User: The target is a lipocalin-like domain-containing protein from Capnocytophaga.

Target sequence: MKKILLIALSVIAFAACTKKDNDNDAKYTRAQLEGQWNYVESRMSDGKLFSQIVPSEAFNCIKKMNYIFKGDRWILNEYKYKNDEKTCKYNSASFLYVVKGSTICFVINDKALRALDVINLNESELVFKYNDEFKRIMRLQMQEQNSPELSDYTIDDILNVTITYRR

Starting minibinder: MKSVTKGHSNADLDELLKDVDPDDARQVRSIVKALRAADLNFRVEVGAPDLPDEAHIGAGDVHVFIHP

In silico complex, binder last:
Amino acid sequence: MKKILLIALSVIAFAACTKKDNDNDAKYTRAQLEGQWNYVESRMSDGKLFSQIVPSEAFNCIKKMNYIFKGDRWILNEYKYKNDEKTCKYNSASFLYVVKGSTICFVINDKALRALDVINLNESELVFKYNDEFKRIMRLQMQEQNSPELSDYTIDDILNVTITYRR
Amino acid sequence: MKSVTKGHSNADLDELLKDVDPDDARQVRSIVKALRAADLNFRVEVGAPDLPDEAHIGAGDVHVFIHP
Repeated sequence: MKKILLIALSVIAFAACTKKDNDNDAKYTRAQLEGQWNYVESRMSDGKLFSQIVPSEAFNCIKKMNYIFKGDRWILNEYKYKNDEKTCKYNSASFLYVVKGSTICFVINDKALRALDVINLNESELVFKYNDEFKRIMRLQMQEQNSPELSDYTIDDILNVTITYRR
Repeated sequence: MKSVTKGHSNADLDELLKDVDPDDARQVRSIVKALRAADLNFRVEVGAPDLPDEAHIGAGDVHVFIHP
């Protein structure tokens, strides 16, 4: 059984390695993010959706994922398929966050980790890609798991998706 | 033993996690390893927590709270 790496582990590894001093004015406010956002889709650079390439049992877990922004906190609710139990395993994480420019950042030990590059944010839709520095850490973690479960797609293909959450 | 912090040993962590789902225990050990490498303070607890007000990572019934 292969374990999907939680974003939270990547955040901790990133906090150990990074110092960021780019103090961009925030394009988005906490009020715009406030509340719950539900996963809708991840679209590959070739146009295919995760729903089309991930086994349906695993995708049924992925589609339950959601983010909750409450005050200065970002709560990540993640679900991964556990094949031997045929169930979705819930994992949570909660971190302080800030917005720098159009990027949502985790904050650990007073350091901002650039995590999500926002493409679109309105009252009902949040569209983003993973920030390049965060992808680098996630790539290392995914390589350690040695999980070649998606046919013709590489780790970089998986990390280069455009992701849509809605409310 | 009710919790494990940065000052505790890996043997203390193993004792805390002895009755925890092996997949969850493995995940928590990976988290603790990363926190030690980052020199971050933490507290690992097993059981049903109150709604947390602190930075945390949950793996099943186990919660890892992170302190500056």

All structures and effects on binding here are computed estimates, untested by experiment.

What does L40->R/D53->N do to the binder?

Model: The calculation disfavors it. Binder L40 originally rests against target N109, and the backbone of binder D53 hydrogen-bonds to target R73. With both loops mutated, no reliable binding arrangement emerges, so neither change can be singled out. The starting sequence remains the working design.

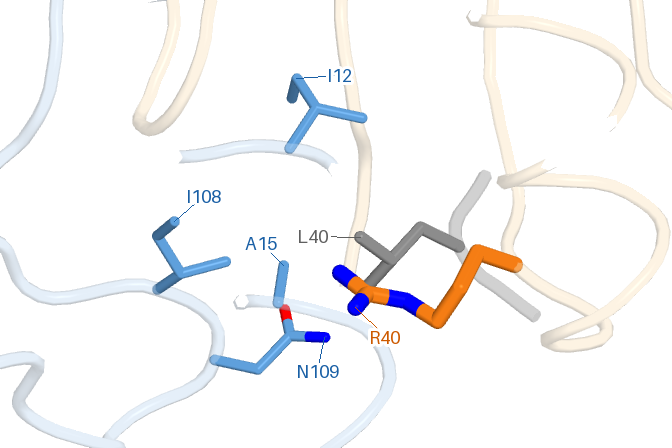
L40->R is shown near target I12, A15, I108 and N109, with the old side chain gray, the new one orange and target residues blue. Throughout, dashed lines are the polar contacts of just the one model drawn; the text goes by what most predictions agree on, which may be fewer bonds.

User: What about H56->Y, in the binder's second strand?

Model: The modelled interaction gets much stronger. Histidine pairs backbone to backbone with target S94 and packs against it. Tyrosine keeps this and also covers target S92 and A93, so its larger ring probably fits the strand's surface better. Binder Q27 gains a hydrogen bond to target N91, while binder I57 and I66 leave target I12. H56->Y enters the working design.

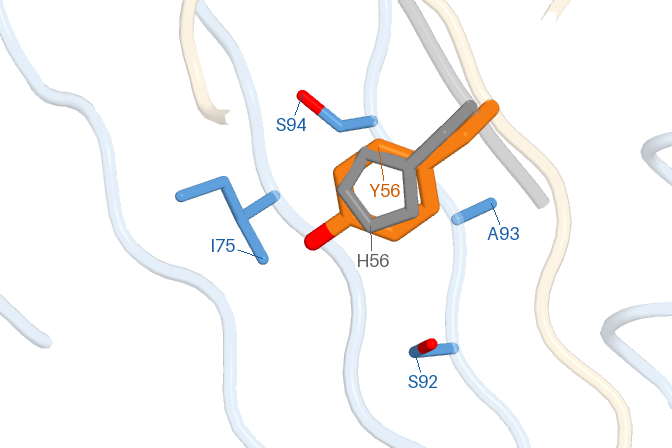
H56->Y is shown with target I75, S92, A93 and S94.

User: How does A38->L/L40->Q/I57->F fare?

Model: It is expected to hurt. The binder sits differently, with L38 and Q40 hydrogen-bonding to target N109. At binder position 57, isoleucine's packing against target A8 and F95 gives way to a phenylalanine that only grazes R73. Losing that hydrophobic contact may matter, though the mutations are not separated.

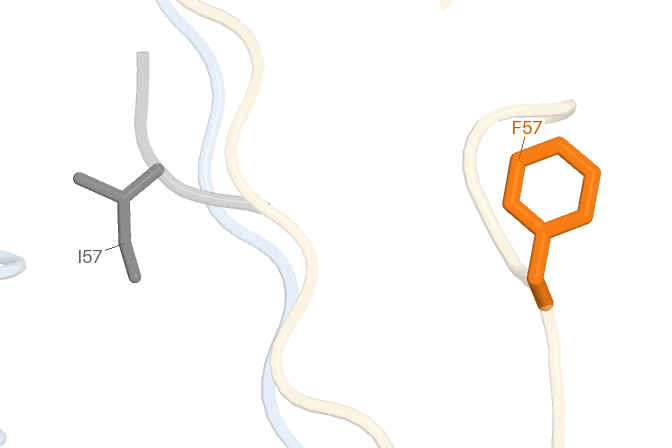
I57->F is shown with the old binder laid onto the new pose and no target residue close enough to draw.

User: And G58->K/A59->V, farther along that strand?

Model: This is a predicted gain. Binder K58 retains glycine's backbone pairing with target S92, V59 only brushes target N91, and the backbone hydrogen bond to N91 passes from binder position 58 to G60. The contacts don't clearly explain the gain, although both new residues generally suit strands better than the old ones. Both join the working design.

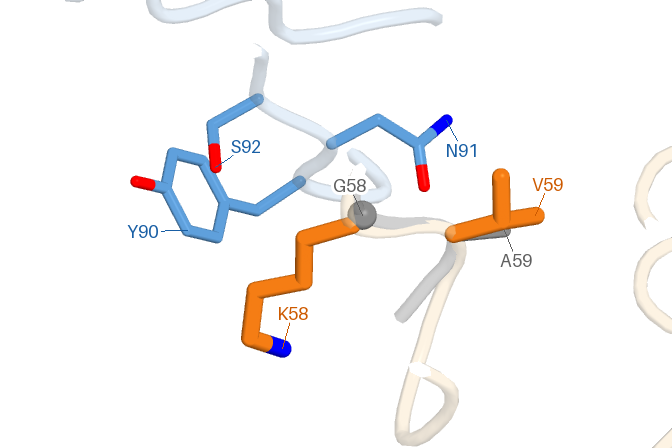
G58->K/A59->V is shown with target Y90, N91 and S92.

User: What happens with D24->I/Q27->M/I57->V?

Model: This is expected to be a much weaker binder, and it has no dependable modelled pose. Beforehand, binder D24 forms a salt bridge with target K2, Q27 lies against target K2 and L5, and I57 meets target A8 and F95. Removing a charge, replacing an amide and shortening a hydrophobic side chain could each contribute.

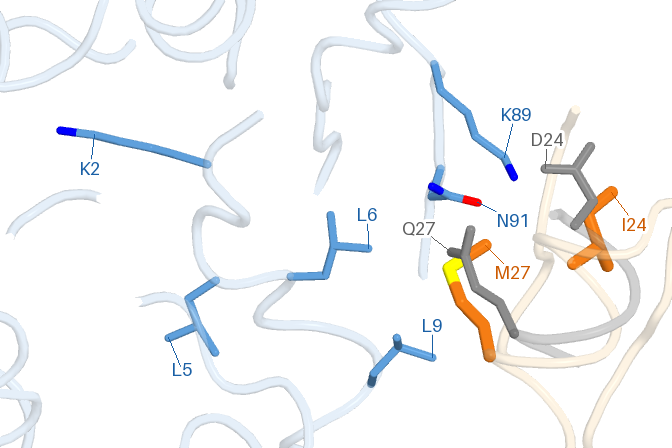
Q27->M and D24->I are shown with target K2, L5, L6, L9, K89 and N91.

User: What comes of R26->K/A34->F/A55->N?

Model: The calculation favors it. Binder A55 simply packs against target F95. Asparagine keeps that contact and adds hydrogen bonds to target R73 and the backbone of L96 and V107, plausibly because its amide both donates and accepts. Binder K26 hardly reaches the target, and F34 loses alanine's contact with target I12. The binder also shifts, bringing its S30 and K33 to target E144, so N55 cannot take sole credit. The working design takes all three mutations.

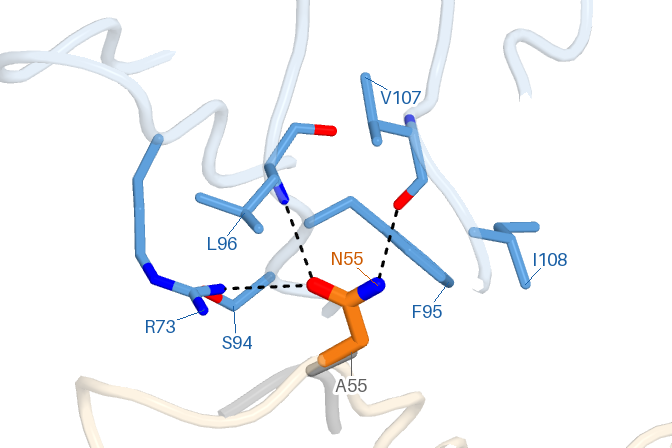
A55->N is shown with target R73, S94, F95, L96, V107 and I108.

User: What is the effect of D24->N, in the second helix?

Model: The modelled interaction gets weaker. In the current pose, binder D24 makes a salt bridge with target K89, while asparagine manages only a hydrogen bond. Since the two side chains are similar in shape, the negative charge is probably what counts.

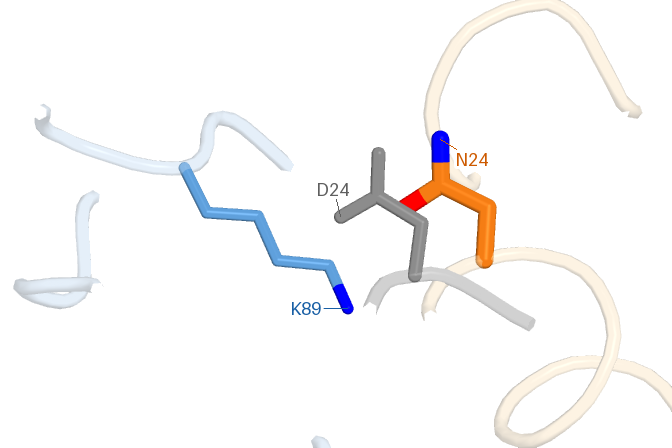
D24->N is shown with target K89.

User: And F34->M?

Model: Predicted binding is essentially unchanged. Binder F34 has no consistent partner, whereas flexible methionine reaches target I12, I137, L140 and Q141. The extra packing brings no clear benefit, so the working design keeps phenylalanine.

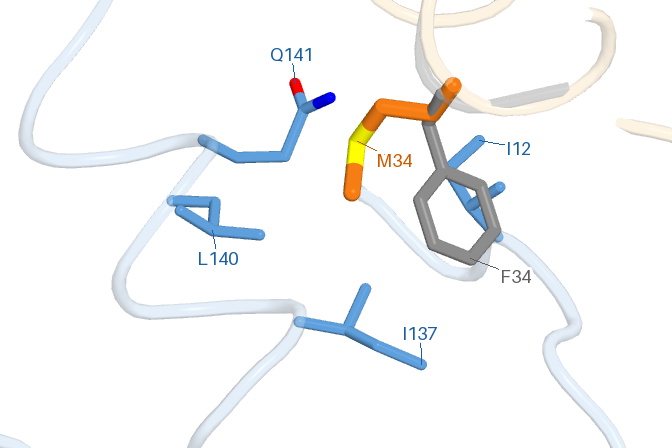
F34->M is shown with target I12, I137, L140 and Q141.

User: How does the trial with N55->A/K58->R turn out?

Model: It gives a predicted loss. Binder A55 still touches target F95 but cannot make asparagine's hydrogen bonds to R73, L96 and V107. Binder R58 keeps the backbone pairing with target S92 and adds packing on Y90 and S92. The missing hydrogen bonds are a likely cause, though arginine may contribute.

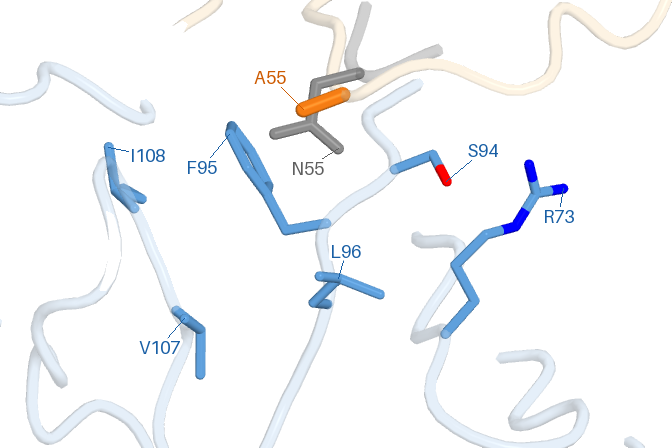
N55->A is shown with target R73, S94, F95, L96, V107 and I108.

User: What about I57->L/K58->R?

Model: The pair is disfavored by the calculation. Binder L57 extends isoleucine's contact with target F95 to I12 and A93, and R58 again lies against target Y90 and S92. These added contacts don't account for the loss. Isoleucine's branching near the backbone may suit the strand better, but K58->R, shared with the previous trial, could also be responsible.

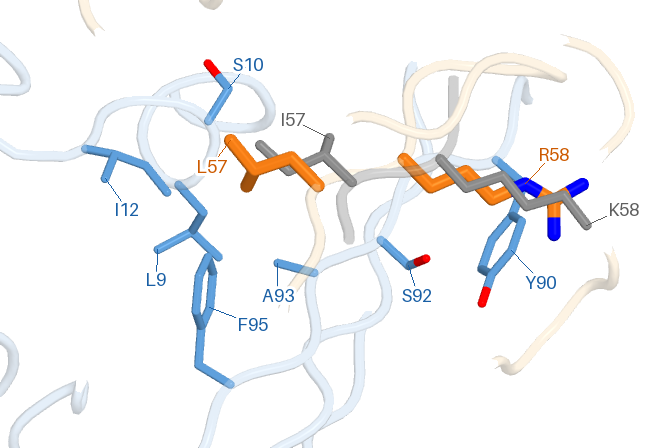
I57->L/K58->R is shown with target L9, S10, I12, Y90, S92, A93 and F95.

User: What does A37->N/N55->D do?

Model: The result is expected to be a weaker binder. Binder position 37 has no lasting target contact either way. D55 stays against target F95 and forms a salt bridge with R73, but loses the bonds to the L96 and V107 backbone, probably because aspartate lacks the amide's hydrogen donor. The pose also moves, and binder S30 lets go of target E144.

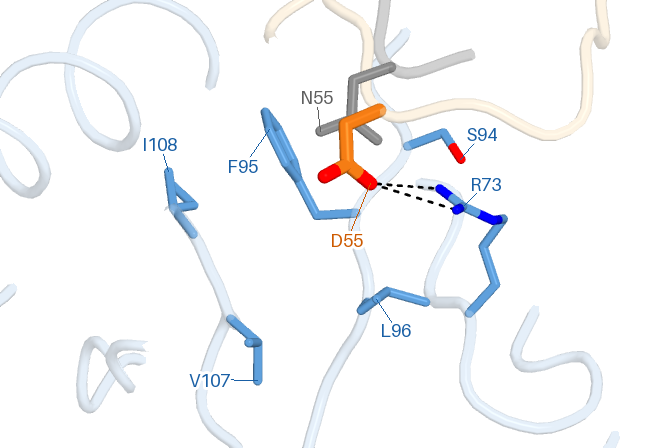
N55->D is shown with target R73, S94, F95, L96, V107 and I108.

User: And E54->D/N55->F/P68->A?

Model: That brings a large predicted loss. Binder D54 preserves the backbone bond to target R73, and position 68 remains barely in reach of target N109. The clearest change is binder F55, which packs against target R73, F95 and L96 without any of asparagine's hydrogen bonds. Hydrophobic bulk seems a poor substitute at this polar site.

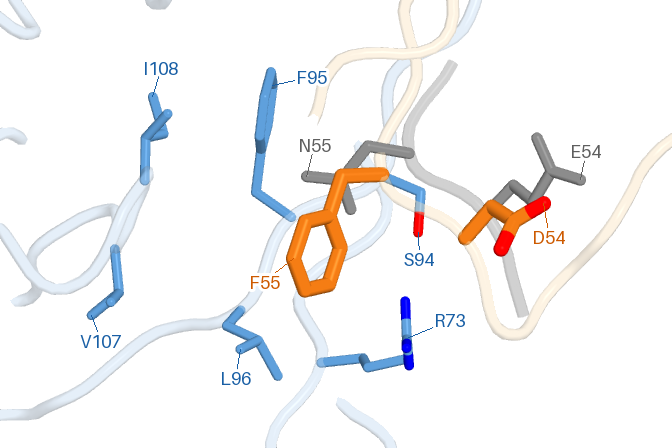
N55->F and E54->D are shown with target R73, S94, F95, L96, V107 and I108.

User: How about the loop mutations L40->E/P52->R?

Model: They weaken the modelled interaction. Binder L40 packs against target I108, while glutamate only skims target F14. Binder R52 loses the backbone hydrogen bond that proline makes to target R73. A charge is probably unwelcome beside hydrophobic I108, and arginine near R73 may be repelled; either could explain the result.

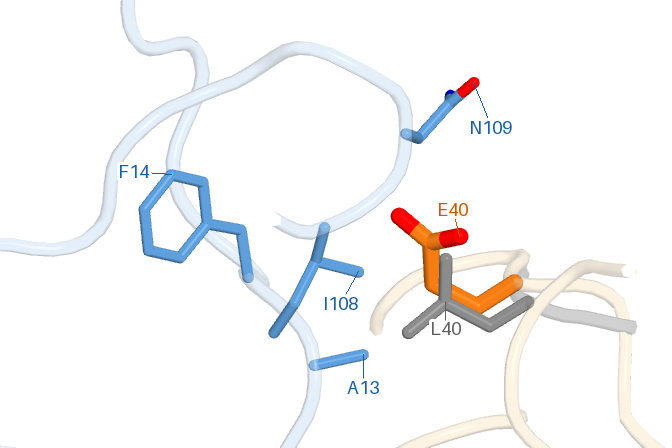
L40->E is shown with target A13, F14, I108 and N109.

User: What follows from D53->V/N55->T?

Model: It is expected to hurt a great deal. Binder V53 keeps the backbone bond to target R73, though it removes a negative charge nearby. Binder T55 still hydrogen-bonds to R73 and touches F95, but no longer bonds to the backbone of L96 and V107. Every replacement of N55 so far loses those backbone bonds, which suggests they matter, although each comes with other mutations.

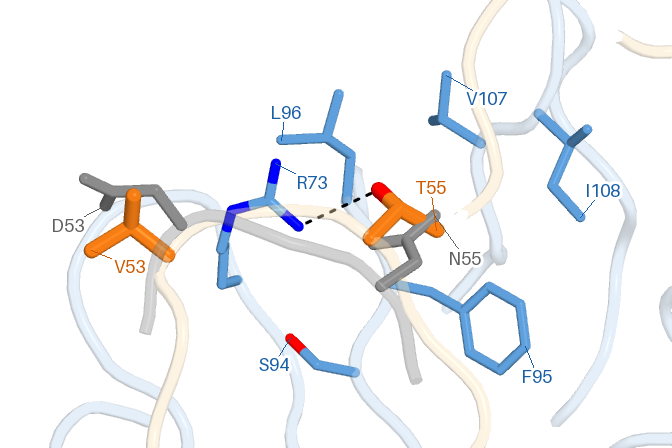
N55->T and D53->V are shown with target R73, S94, F95, L96, V107 and I108.

User: What does F34->I change?

Model: The prediction stays about level. Isoleucine touches target Q141, where phenylalanine has no regular contact, while binder S30 loses its hydrogen bond to target E144. As with methionine, this helix position appears tolerant of another hydrophobic residue. The working design stays as it is.

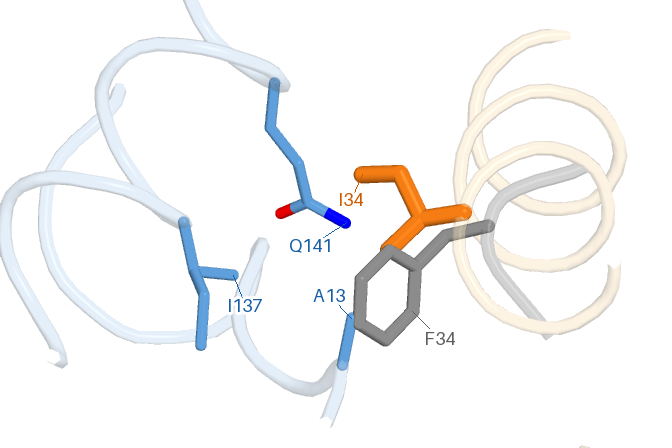
F34->I is shown with target A13, I137 and Q141.

User: And K33->R/A37->G/P52->G?

Model: There is no appreciable predicted gain or loss, and the mutations are not kept. Binder R33 reproduces lysine's packing and salt bridge with target E144, so either positive residue seems to serve. Binder position 37 still lacks a steady partner, and G52 retains the backbone bond to target R73, which evidently doesn't require proline.

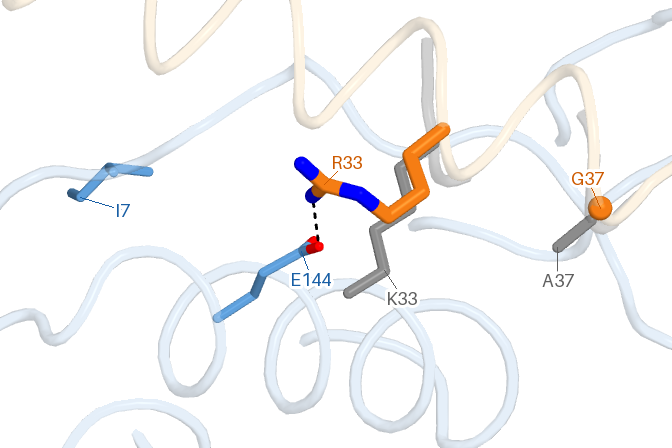
K33->R and A37->G are shown with target I7 and E144.

User: How does Y56->E compare with the working design?

Model: It is expected to be a weaker binder. Glutamate maintains the backbone pairing with target S94 but loses tyrosine's packing against that residue. This single mutation supports the idea that the ring contributes something beyond the strand pairing.

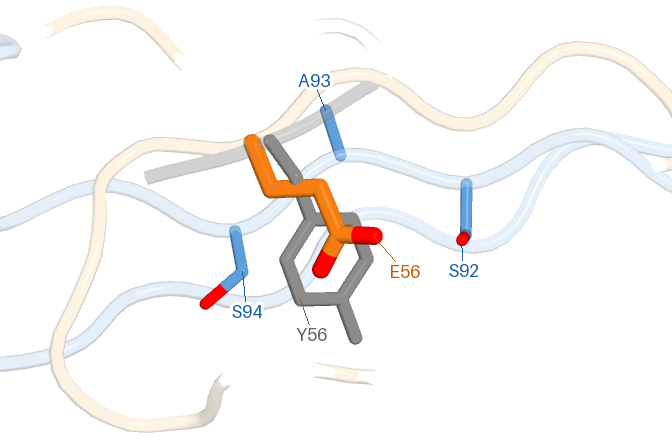
Y56->E is shown with target S92, A93 and S94.

User: What about Q27->E?

Model: The calculation finds little difference. Binder E27 keeps glutamine's hydrogen bond to target N91 and adds a salt bridge with target K80. The cost of drawing charged groups away from water may offset that attraction. Glutamine stays in the working design.

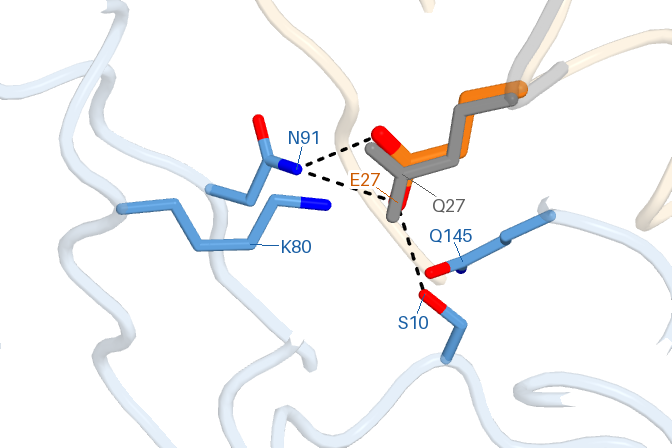
Q27->E is shown with target S10, K80, N91 and Q145.

User: What happens with P52->D/E54->D/Y56->L?

Model: The modelled interaction becomes far weaker. Binder D52 keeps its backbone bond to target R73, but D54 and the unchanged N55 lose their hydrogen bonds to it. Binder L56 pairs with the target S94 backbone without tyrosine's packing. Losing the ring and loosening the loop probably both contribute.

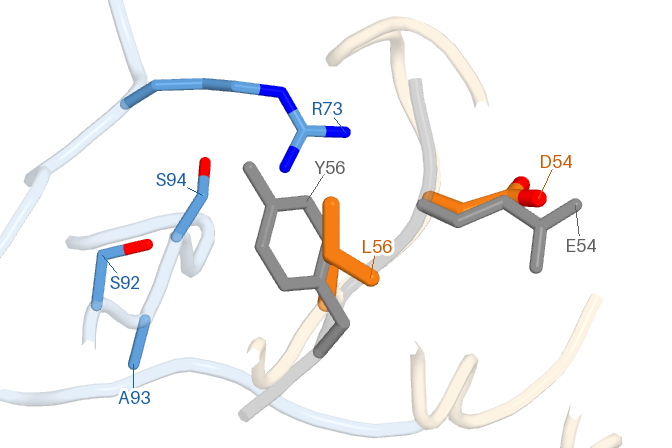
Y56->L and E54->D are shown with target R73, S92, A93 and S94.

User: Which design is best overall?

Model: The working design, carrying R26->K/A34->F/A55->N/H56->Y/G58->K/A59->V, is expected to be a much stronger binder than the starting one, and its interface is modelled with confidence.

Final sequence: MKSVTKGHSNADLDELLKDVDPDDAKQVRSIVKFLRAADLNFRVEVGAPDLPDENYIKVGDVHVFIHP

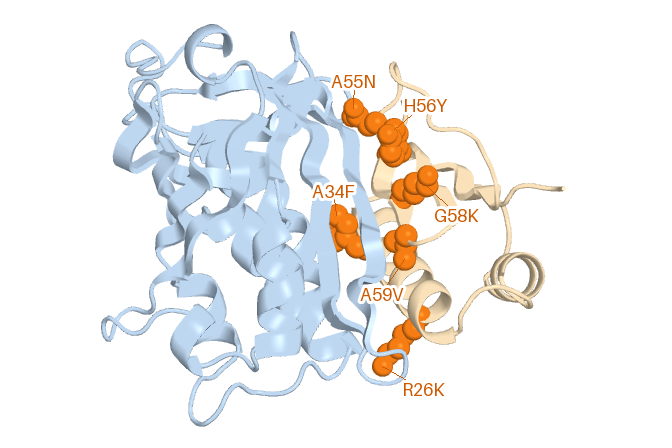
The final complex is shown with the target pale blue, the binder pale orange and the side chains that differ from the start as orange spheres.

User: What does this target want from a binder?

Model: The predictions favor a strand that pairs with target S92 and S94 through the backbone of binder positions 58 and 56. Tyrosine at 56 has the clearest support, outperforming histidine and glutamate in direct comparisons. Binder I57 and I66 supply hydrophobic packing against target F95, and the K58/V59 pair is preferred to glycine and alanine.

In the preceding binder loop, the backbone of positions 52 to 54 holds target R73. Asparagine appears best at 55, where its neutral amide links R73 with the backbone of target L96 and V107.

Around this core, the models favor a negative charge at binder 24 for target K89, alongside the salt bridges from binder D21 and D23 to target K82. Lysine or arginine at binder 33 suits target E144, glutamine or glutamate at 27 suits target N91, and leucine at 40 suits target I108. Binder position 34 accepts several hydrophobic residues.

The predictions argue against neutralizing binder D24 or removing the ring at 56. Less certainly, because these mutations come in combinations, they discourage replacing N55 or I57, putting arginine at 58, or placing a charge at 40.